Reading the interface of a minibinder and a ferredoxin-type protein

The starting design is a helical minibinder of 93 residues, modelled with its third and fourth helices against a 2Fe-2S ferredoxin-type domain-containing protein from Nitrospirota. Every structure and binding outcome here comes from computation, not measurement.

Target sequence: MSKKKVSVTFQPQNIIAEGEEGDSILNIAIEHDIPLDHNCGGNCACTTCHVIVKKGMESLSGIDEDEEDMLDKAKDLTLTSRLGCQAHVYGDVIVEIPGK

Starting design: SLRRLIRELNRLREEIKRVIREILREDSPSEEMIRLLEMLLRLEEGEFEEMIIVMEELLRYITRNRVDSENTRKLIRAMRRYYHEYAKWRAAQ

Modelled complex:
Amino acid sequence: MSKKKVSVTFQPQNIIAEGEEGDSILNIAIEHDIPLDHNCGGNCACTTCHVIVKKGMESLSGIDEDEEDMLDKAKDLTLTSRLGCQAHVYGDVIVEIPGK
Amino acid sequence: SLRRLIRELNRLREEIKRVIREILREDSPSEEMIRLLEMLLRLEEGEFEEMIIVMEELLRYITRNRVDSENTRKLIRAMRRYYHEYAKWRAAQ
């Protein structure tokens, strides 16, 4: 395993979860038992993995049209809203899980 | 590079302005929405932080008032991409 380590801090729980470069926010949440909903199984077919990026947006993969199409349906969108299953992590980030 | 990030921010700013003009022409937005859209149109190159502040206020208005049109979706997507590039630019400072 030669990949760089990264961390995702999940709010409001304030749990720091370590992952590897390229992991999705959802993958990291699942590995650390963080309660991030994912009703479609991470297939970009629902909005339940919606997270709000508080810090480290520059360290996330770019948003594509499929994610934007699905994200348009999420409640209480922000300019830093992402779907946790589609956002891949390449540095340290802090996210908030809406409604938790 | 920093120069490439600034160029992309300027390109996205022009795209945002183009979509705003489509909204003003086609969507019959409310007086409050027009005020916010015009604030974005008046911002100059290099006013990155002011752009973010007004974009956030505009998105909050759109969400609270459930404004939904093809042009509004284009605008939100362009604004989100602008924010992502802005975050890269800011991190490079």

The binder's Met55, Glu56, Leu59, Met79 and Tyr83 gather around the target's loop residue Leu79. Its Arg77 and Arg81 pair with the target's acidic Glu68, Asp69 and Asp72, and its Arg80 rests on the target's Leu71. Farther along, the binder's His84, Ala87, Lys88 and Ala91 face the target's Met57 and Glu58. Each trial swaps binder residues in the parent sequence, the best design up to that point.

Should T63R with Y83H raise any concern? Thr63 grazes the target's Asp76 and Leu77, while Tyr83 lies against its Leu79 and Thr80. Yes, binding is predicted to worsen. Arg63 gains a salt bridge to the target's Asp76 and a hydrogen bond to its Leu77 backbone, and His83 keeps tyrosine's partners. The smaller, more polar ring may cover them less well, but either swap could be responsible.

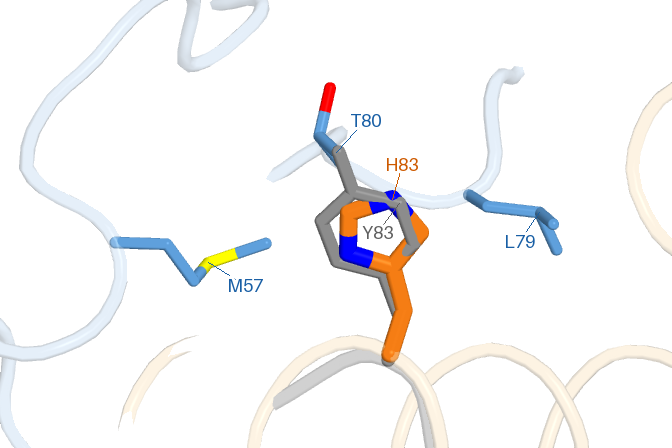
Y83H beside the target's Met57, Leu79 and Thr80, with the old side chain gray, the new one orange and target residues blue. The close-ups each come from a single predicted structure, whose polar contacts are dashed; the description keeps to bonds found in a majority of the models.

What is the verdict on Y83E, which replaces that same ring on the target's Leu79 and Thr80? Unfavorable: weaker predicted binding. Glu83 holds on to the target's Thr80 but loses Leu79, and the binder's Arg77 and Arg81 also give up some contact. A carboxylate is probably a poor substitute for an aromatic face beside leucine.

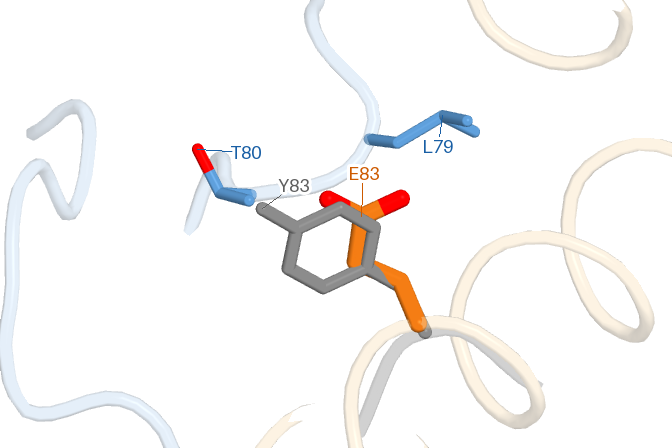
Y83E with the target's Leu79 and Thr80.

What happens with R80N and A91Y, when Arg80 leans on the target's Leu71 and Ala91 on its Glu58? A large decline in predicted binding. The model cannot place the binder with confidence, so there are no new contacts to read. Asparagine lacks arginine's reach and charge, and tyrosine adds bulk, but their effects cannot be separated.

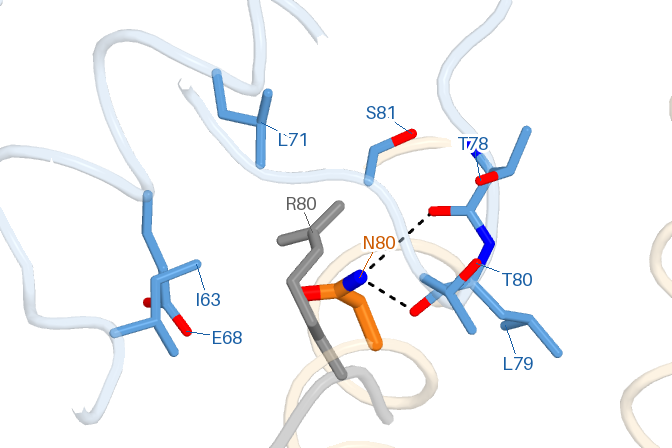
R80N with the target's Ile63, Glu68, Leu71 and Thr78 through Ser81.

Is R60N with H84N harmful or helpful? Arg60, in the third helix, has no lasting target contact, while His84 touches the target's Met57 and hydrogen-bonds to its backbone at Met57 and Leu60. Very harmful, by prediction. Asn60 stays unengaged, and Asn84 touches Met57 without those hydrogen bonds. The binder's Arg81 also loses its bond to the target's Ile63 backbone. Asparagine may fill too little of this site, though the swap at 60 could contribute.

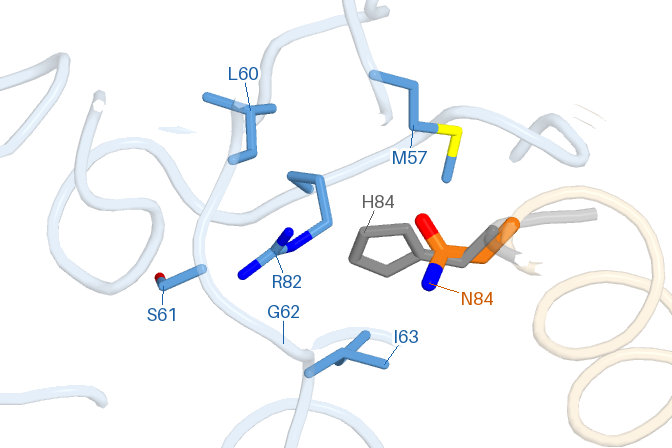
H84N with the target's Met57, Leu60 through Ile63, and Arg82.

Could M55W with Y83S strengthen binding, given that both old residues sit on the target's Leu79? No, it is expected to reduce it. Trp55 still meets that leucine, but Ser83 only brushes it and loses the target's Thr80. Losing the ring is a plausible cause, as in the other swaps at 83, although tryptophan may share the blame.

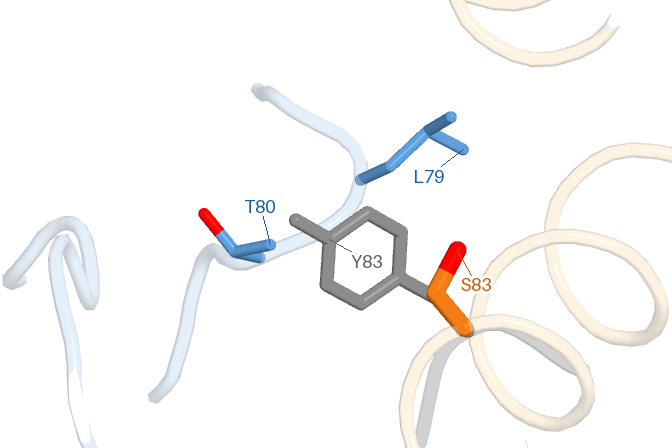
Y83S with the target's Leu79 and Thr80.

Is there reason to worry about M55V alone, again at the methionine touching the target's Leu79? Yes, predicted binding falls. Val55 keeps the contact, but the binder's Arg81 and His84 lose hydrogen bonds to the backbone of the target's Ile63 and Leu60, respectively. Short, branched valine suits a helix less well than methionine and may shift how the binder sits.

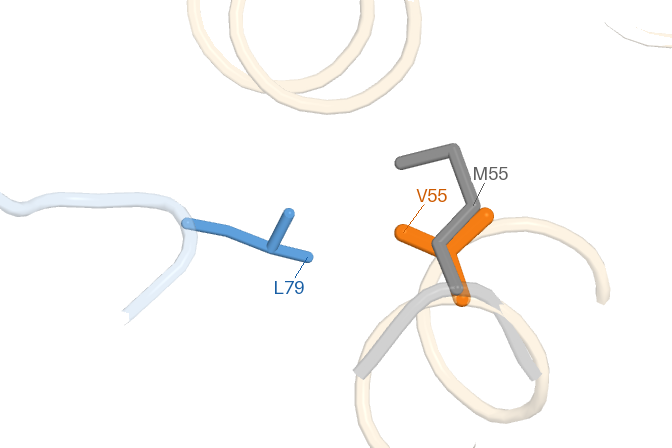
M55V with the target's Leu79.

What is the verdict on R80E, at the arginine beside the target's Leu71? Strongly unfavorable: much weaker predicted binding, with no dependable placement of the binder. This swap stands alone, so position 80 itself matters. Glutamate shortens the side chain and brings negative charge toward an acidic helix, which probably repels it.

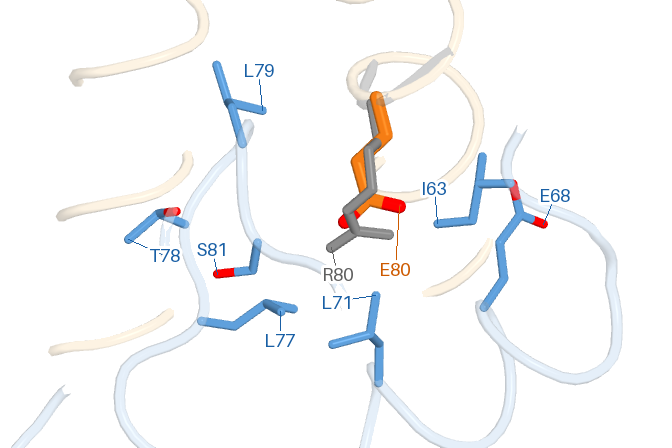
R80E with the target's Ile63, Glu68, Leu71, Leu77, Thr78, Leu79 and Ser81.

What follows from I53R with H84F? Ile53, in the third helix, makes no regular target contact, and His84 bonds to the target's backbone at Met57 and Leu60. Improvement, the model predicts, and both swaps enter the parent sequence. Arg53 stays off the interface, while Phe84 spreads across the target's Met57, Leu60, Ser61 and Gly62. Broad nonpolar coverage seems to be worth more than histidine's hydrogen bonds, though Phe84 is not tested alone.

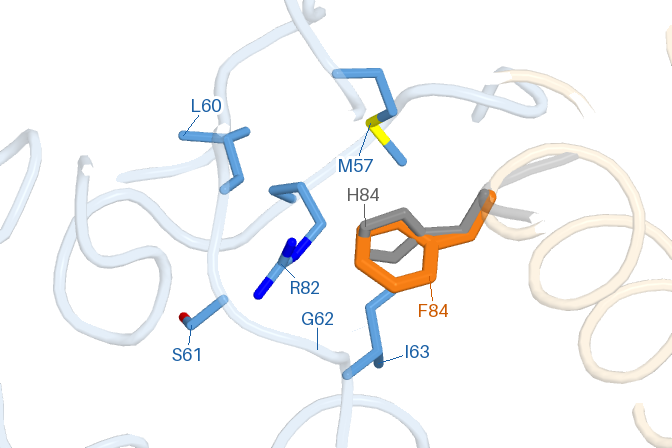
H84F with the target's Met57, Leu60 through Ile63, and Arg82.

Do M55Y, R81N and A87S together help or harm? Met55 touches the target's Leu79, Arg81 pairs with its Glu68, and Ala87 meets its Met57 and Glu58. They do considerable harm to predicted binding. Tyr55 scarcely reaches Leu79, Asn81 only skims the target's Ile63 and Glu68, and Ser87 keeps just Met57. Thinner contact at 55 and 81 may explain the drop, but no swap is isolated.

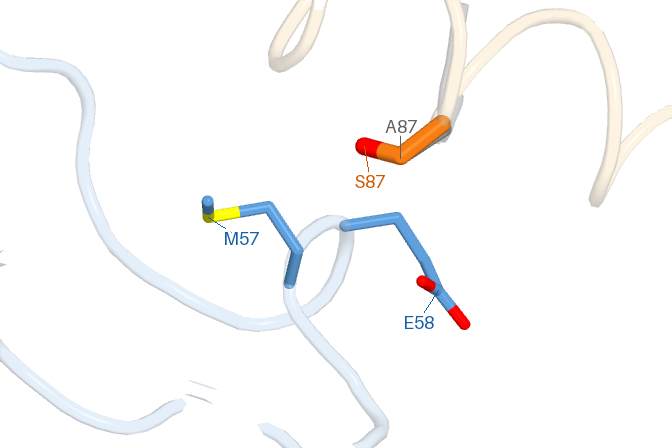
A87S with the target's Met57 and Glu58.

Could R80Y with A87N boost binding? Arg80 now pairs with the target's Glu68 as well as touching its Leu71, and Ala87 sits against its Met57 and Glu58. No, predicted binding drops sharply, and the binder's position becomes uncertain. Tyrosine cannot form that salt bridge, so the result fits a need for arginine here, though Asn87 may add to the loss.

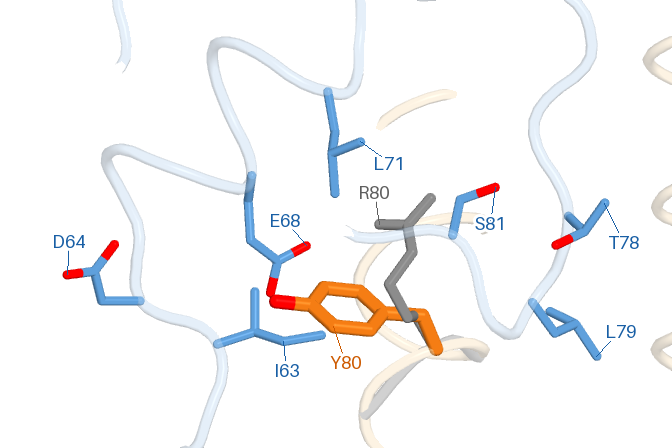
R80Y laid onto the earlier design's pose, with the target's Ile63, Asp64, Glu68, Leu71, Thr78, Leu79 and Ser81.

Should T63V be a worry, at the threonine that grazes the target's Asp76 and Leu77? No, it is predicted to enhance binding, and it joins the parent sequence. Val63 settles against the target's Leu77. Valine has threonine's shape with a methyl in place of the hydroxyl, which probably makes it a better neighbor for leucine.

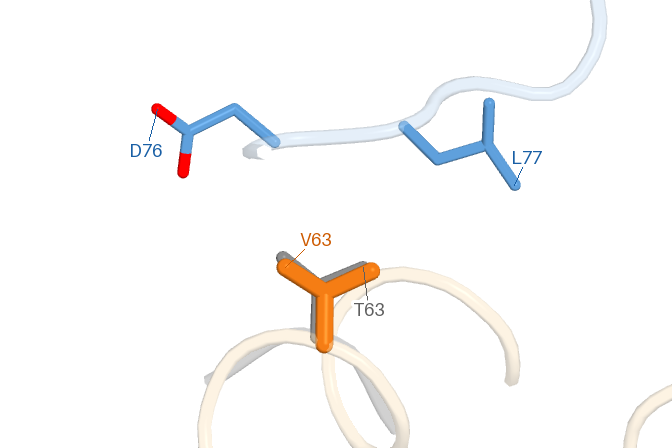
T63V with the target's Asp76 and Leu77.

What is the verdict on D27E, R81Y and A87S? Asp27 lies in a binder loop with no consistent target contact, Arg81 by now only brushes the target's Glu68, and Ala87 touches its Met57. Favorable: stronger predicted binding, and all three are carried forward. Tyr81 lies against Glu68, Ser87 keeps Met57, and Glu27 remains unengaged. The binder's Arg80 leaves the target's Leu71 for Leu79, hydrogen-bonding to the backbone there and at Thr78, while the binder's Met79 and Arg77 lose some packing. The new ring and this rearrangement may explain the gain, but the credit cannot be assigned to one swap.

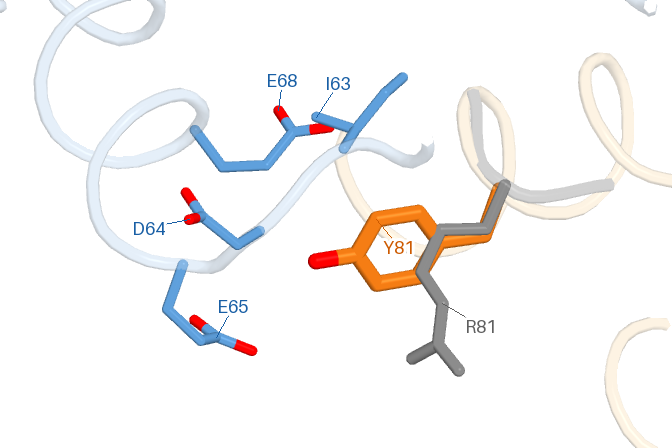
R81Y with the target's Ile63, Asp64, Glu65 and Glu68.

What verdict describes S87Q, at the serine resting on the target's Met57? Decline, according to the prediction. Gln87 loses that contact and hardly reaches the target's Glu58. The spot probably has room only for a small side chain.

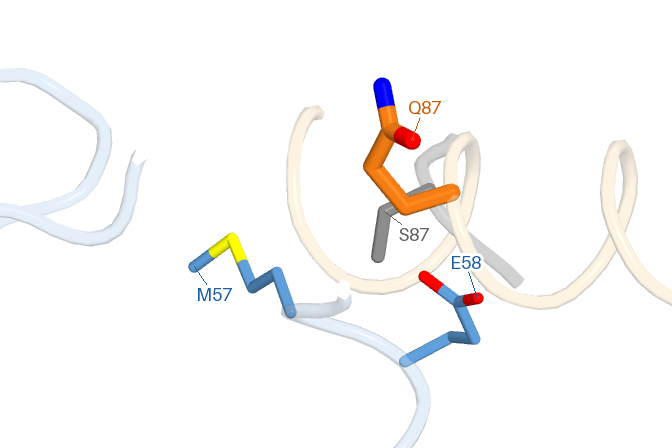
S87Q with the target's Met57 and Glu58.

Is L59V with M79F harmful or helpful? Leu59 covers the target's Thr78 and Leu79, and the binder's Met79 just grazes that leucine. Neither: predicted binding is about level, and the parent sequence stays. Val59 keeps only Thr78, and Phe79 remains marginal. The binder's Arg80 trades packing on the target's Leu79 for its Ile63 and Leu71, so losses and gains may cancel.

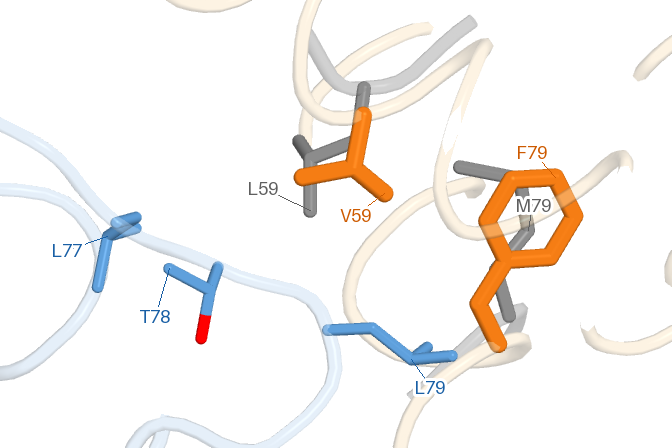
L59V and M79F with the target's Leu77, Thr78 and Leu79.

Could S87A, undoing the earlier swap beside the target's Met57, improve binding? No, it is expected to stay about level, and Ser87 is kept. Alanine touches the same methionine, so small size seems to count for more than the hydroxyl. This also suggests that D27E or R81Y drove the earlier gain.

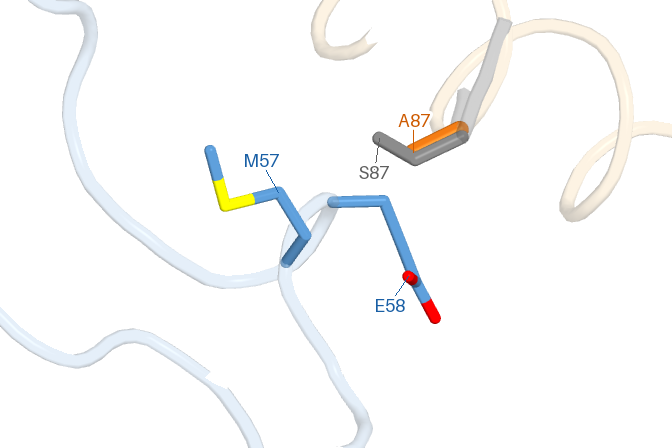
S87A with the target's Met57 and Glu58.

Is E14N cause for concern, at a first-helix glutamate with no steady hold on the target? No, it seems to leave predicted binding alone, and the parent sequence is unchanged. Asn14 is equally uninvolved, as fits a position away from the interface.

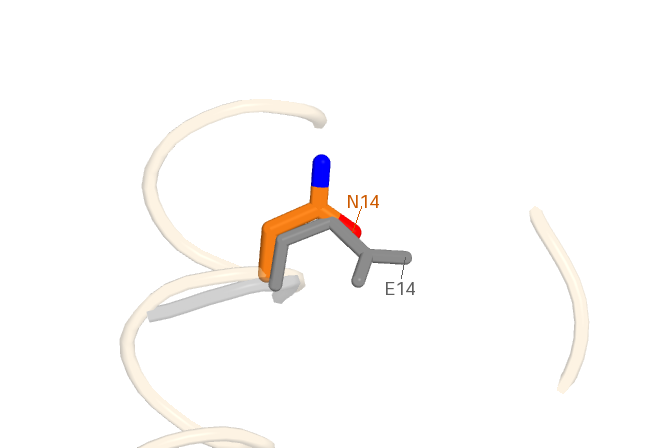
E14N, with no target residue near enough to be drawn.

The best design overall carries D27E, I53R, T63V, R81Y, H84F and A87S. It is predicted to bind far better than the start, with a confidently modelled interface.

Final design: SLRRLIRELNRLREEIKRVIREILREESPSEEMIRLLEMLLRLEEGEFEEMIRVMEELLRYIVRNRVDSENTRKLIRAMRYYYFEYSKWRAAQ

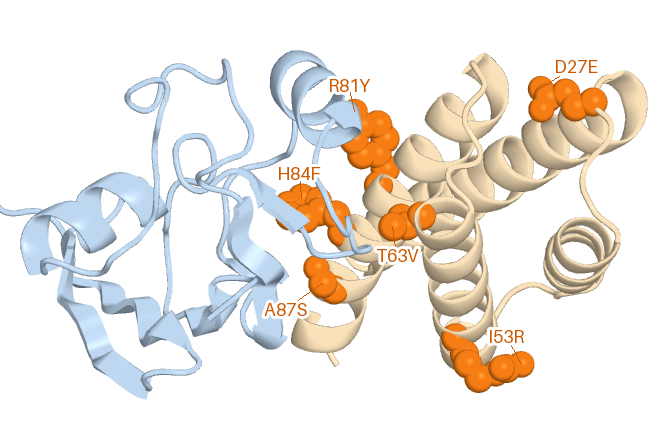
The final complex, with the target pale blue, the binder pale orange and side chains that differ from the start as orange spheres.

The predictions favor covering the target's Leu79 with the binder's Met55, Glu56, Leu59 and Tyr83, and placing a small nonpolar residue such as Val63 by the target's Leu77. At the acidic helix they favor arginines. In the final model, the binder's Arg77 pairs with the target's Glu65, Asp69 and Asp72, while Arg80 pairs with Glu68 and bonds to the target's backbone at Thr78, Leu79 and Ser81.

With less certainty, since each arrived with other swaps, they favor aromatic rings at binder positions 81, against the target's Glu68, and 84, over its Met57 and Gly62. Binder position 87 suits alanine or serine, and Lys88 and Ala91 continue the interface at the target's Glu58.

The predictions argue most strongly against replacing Arg80, since every variant lacking it fares far worse. They also discourage trading Tyr83 for a smaller polar residue, shortening Met55 to valine, or putting a longer side chain at 87.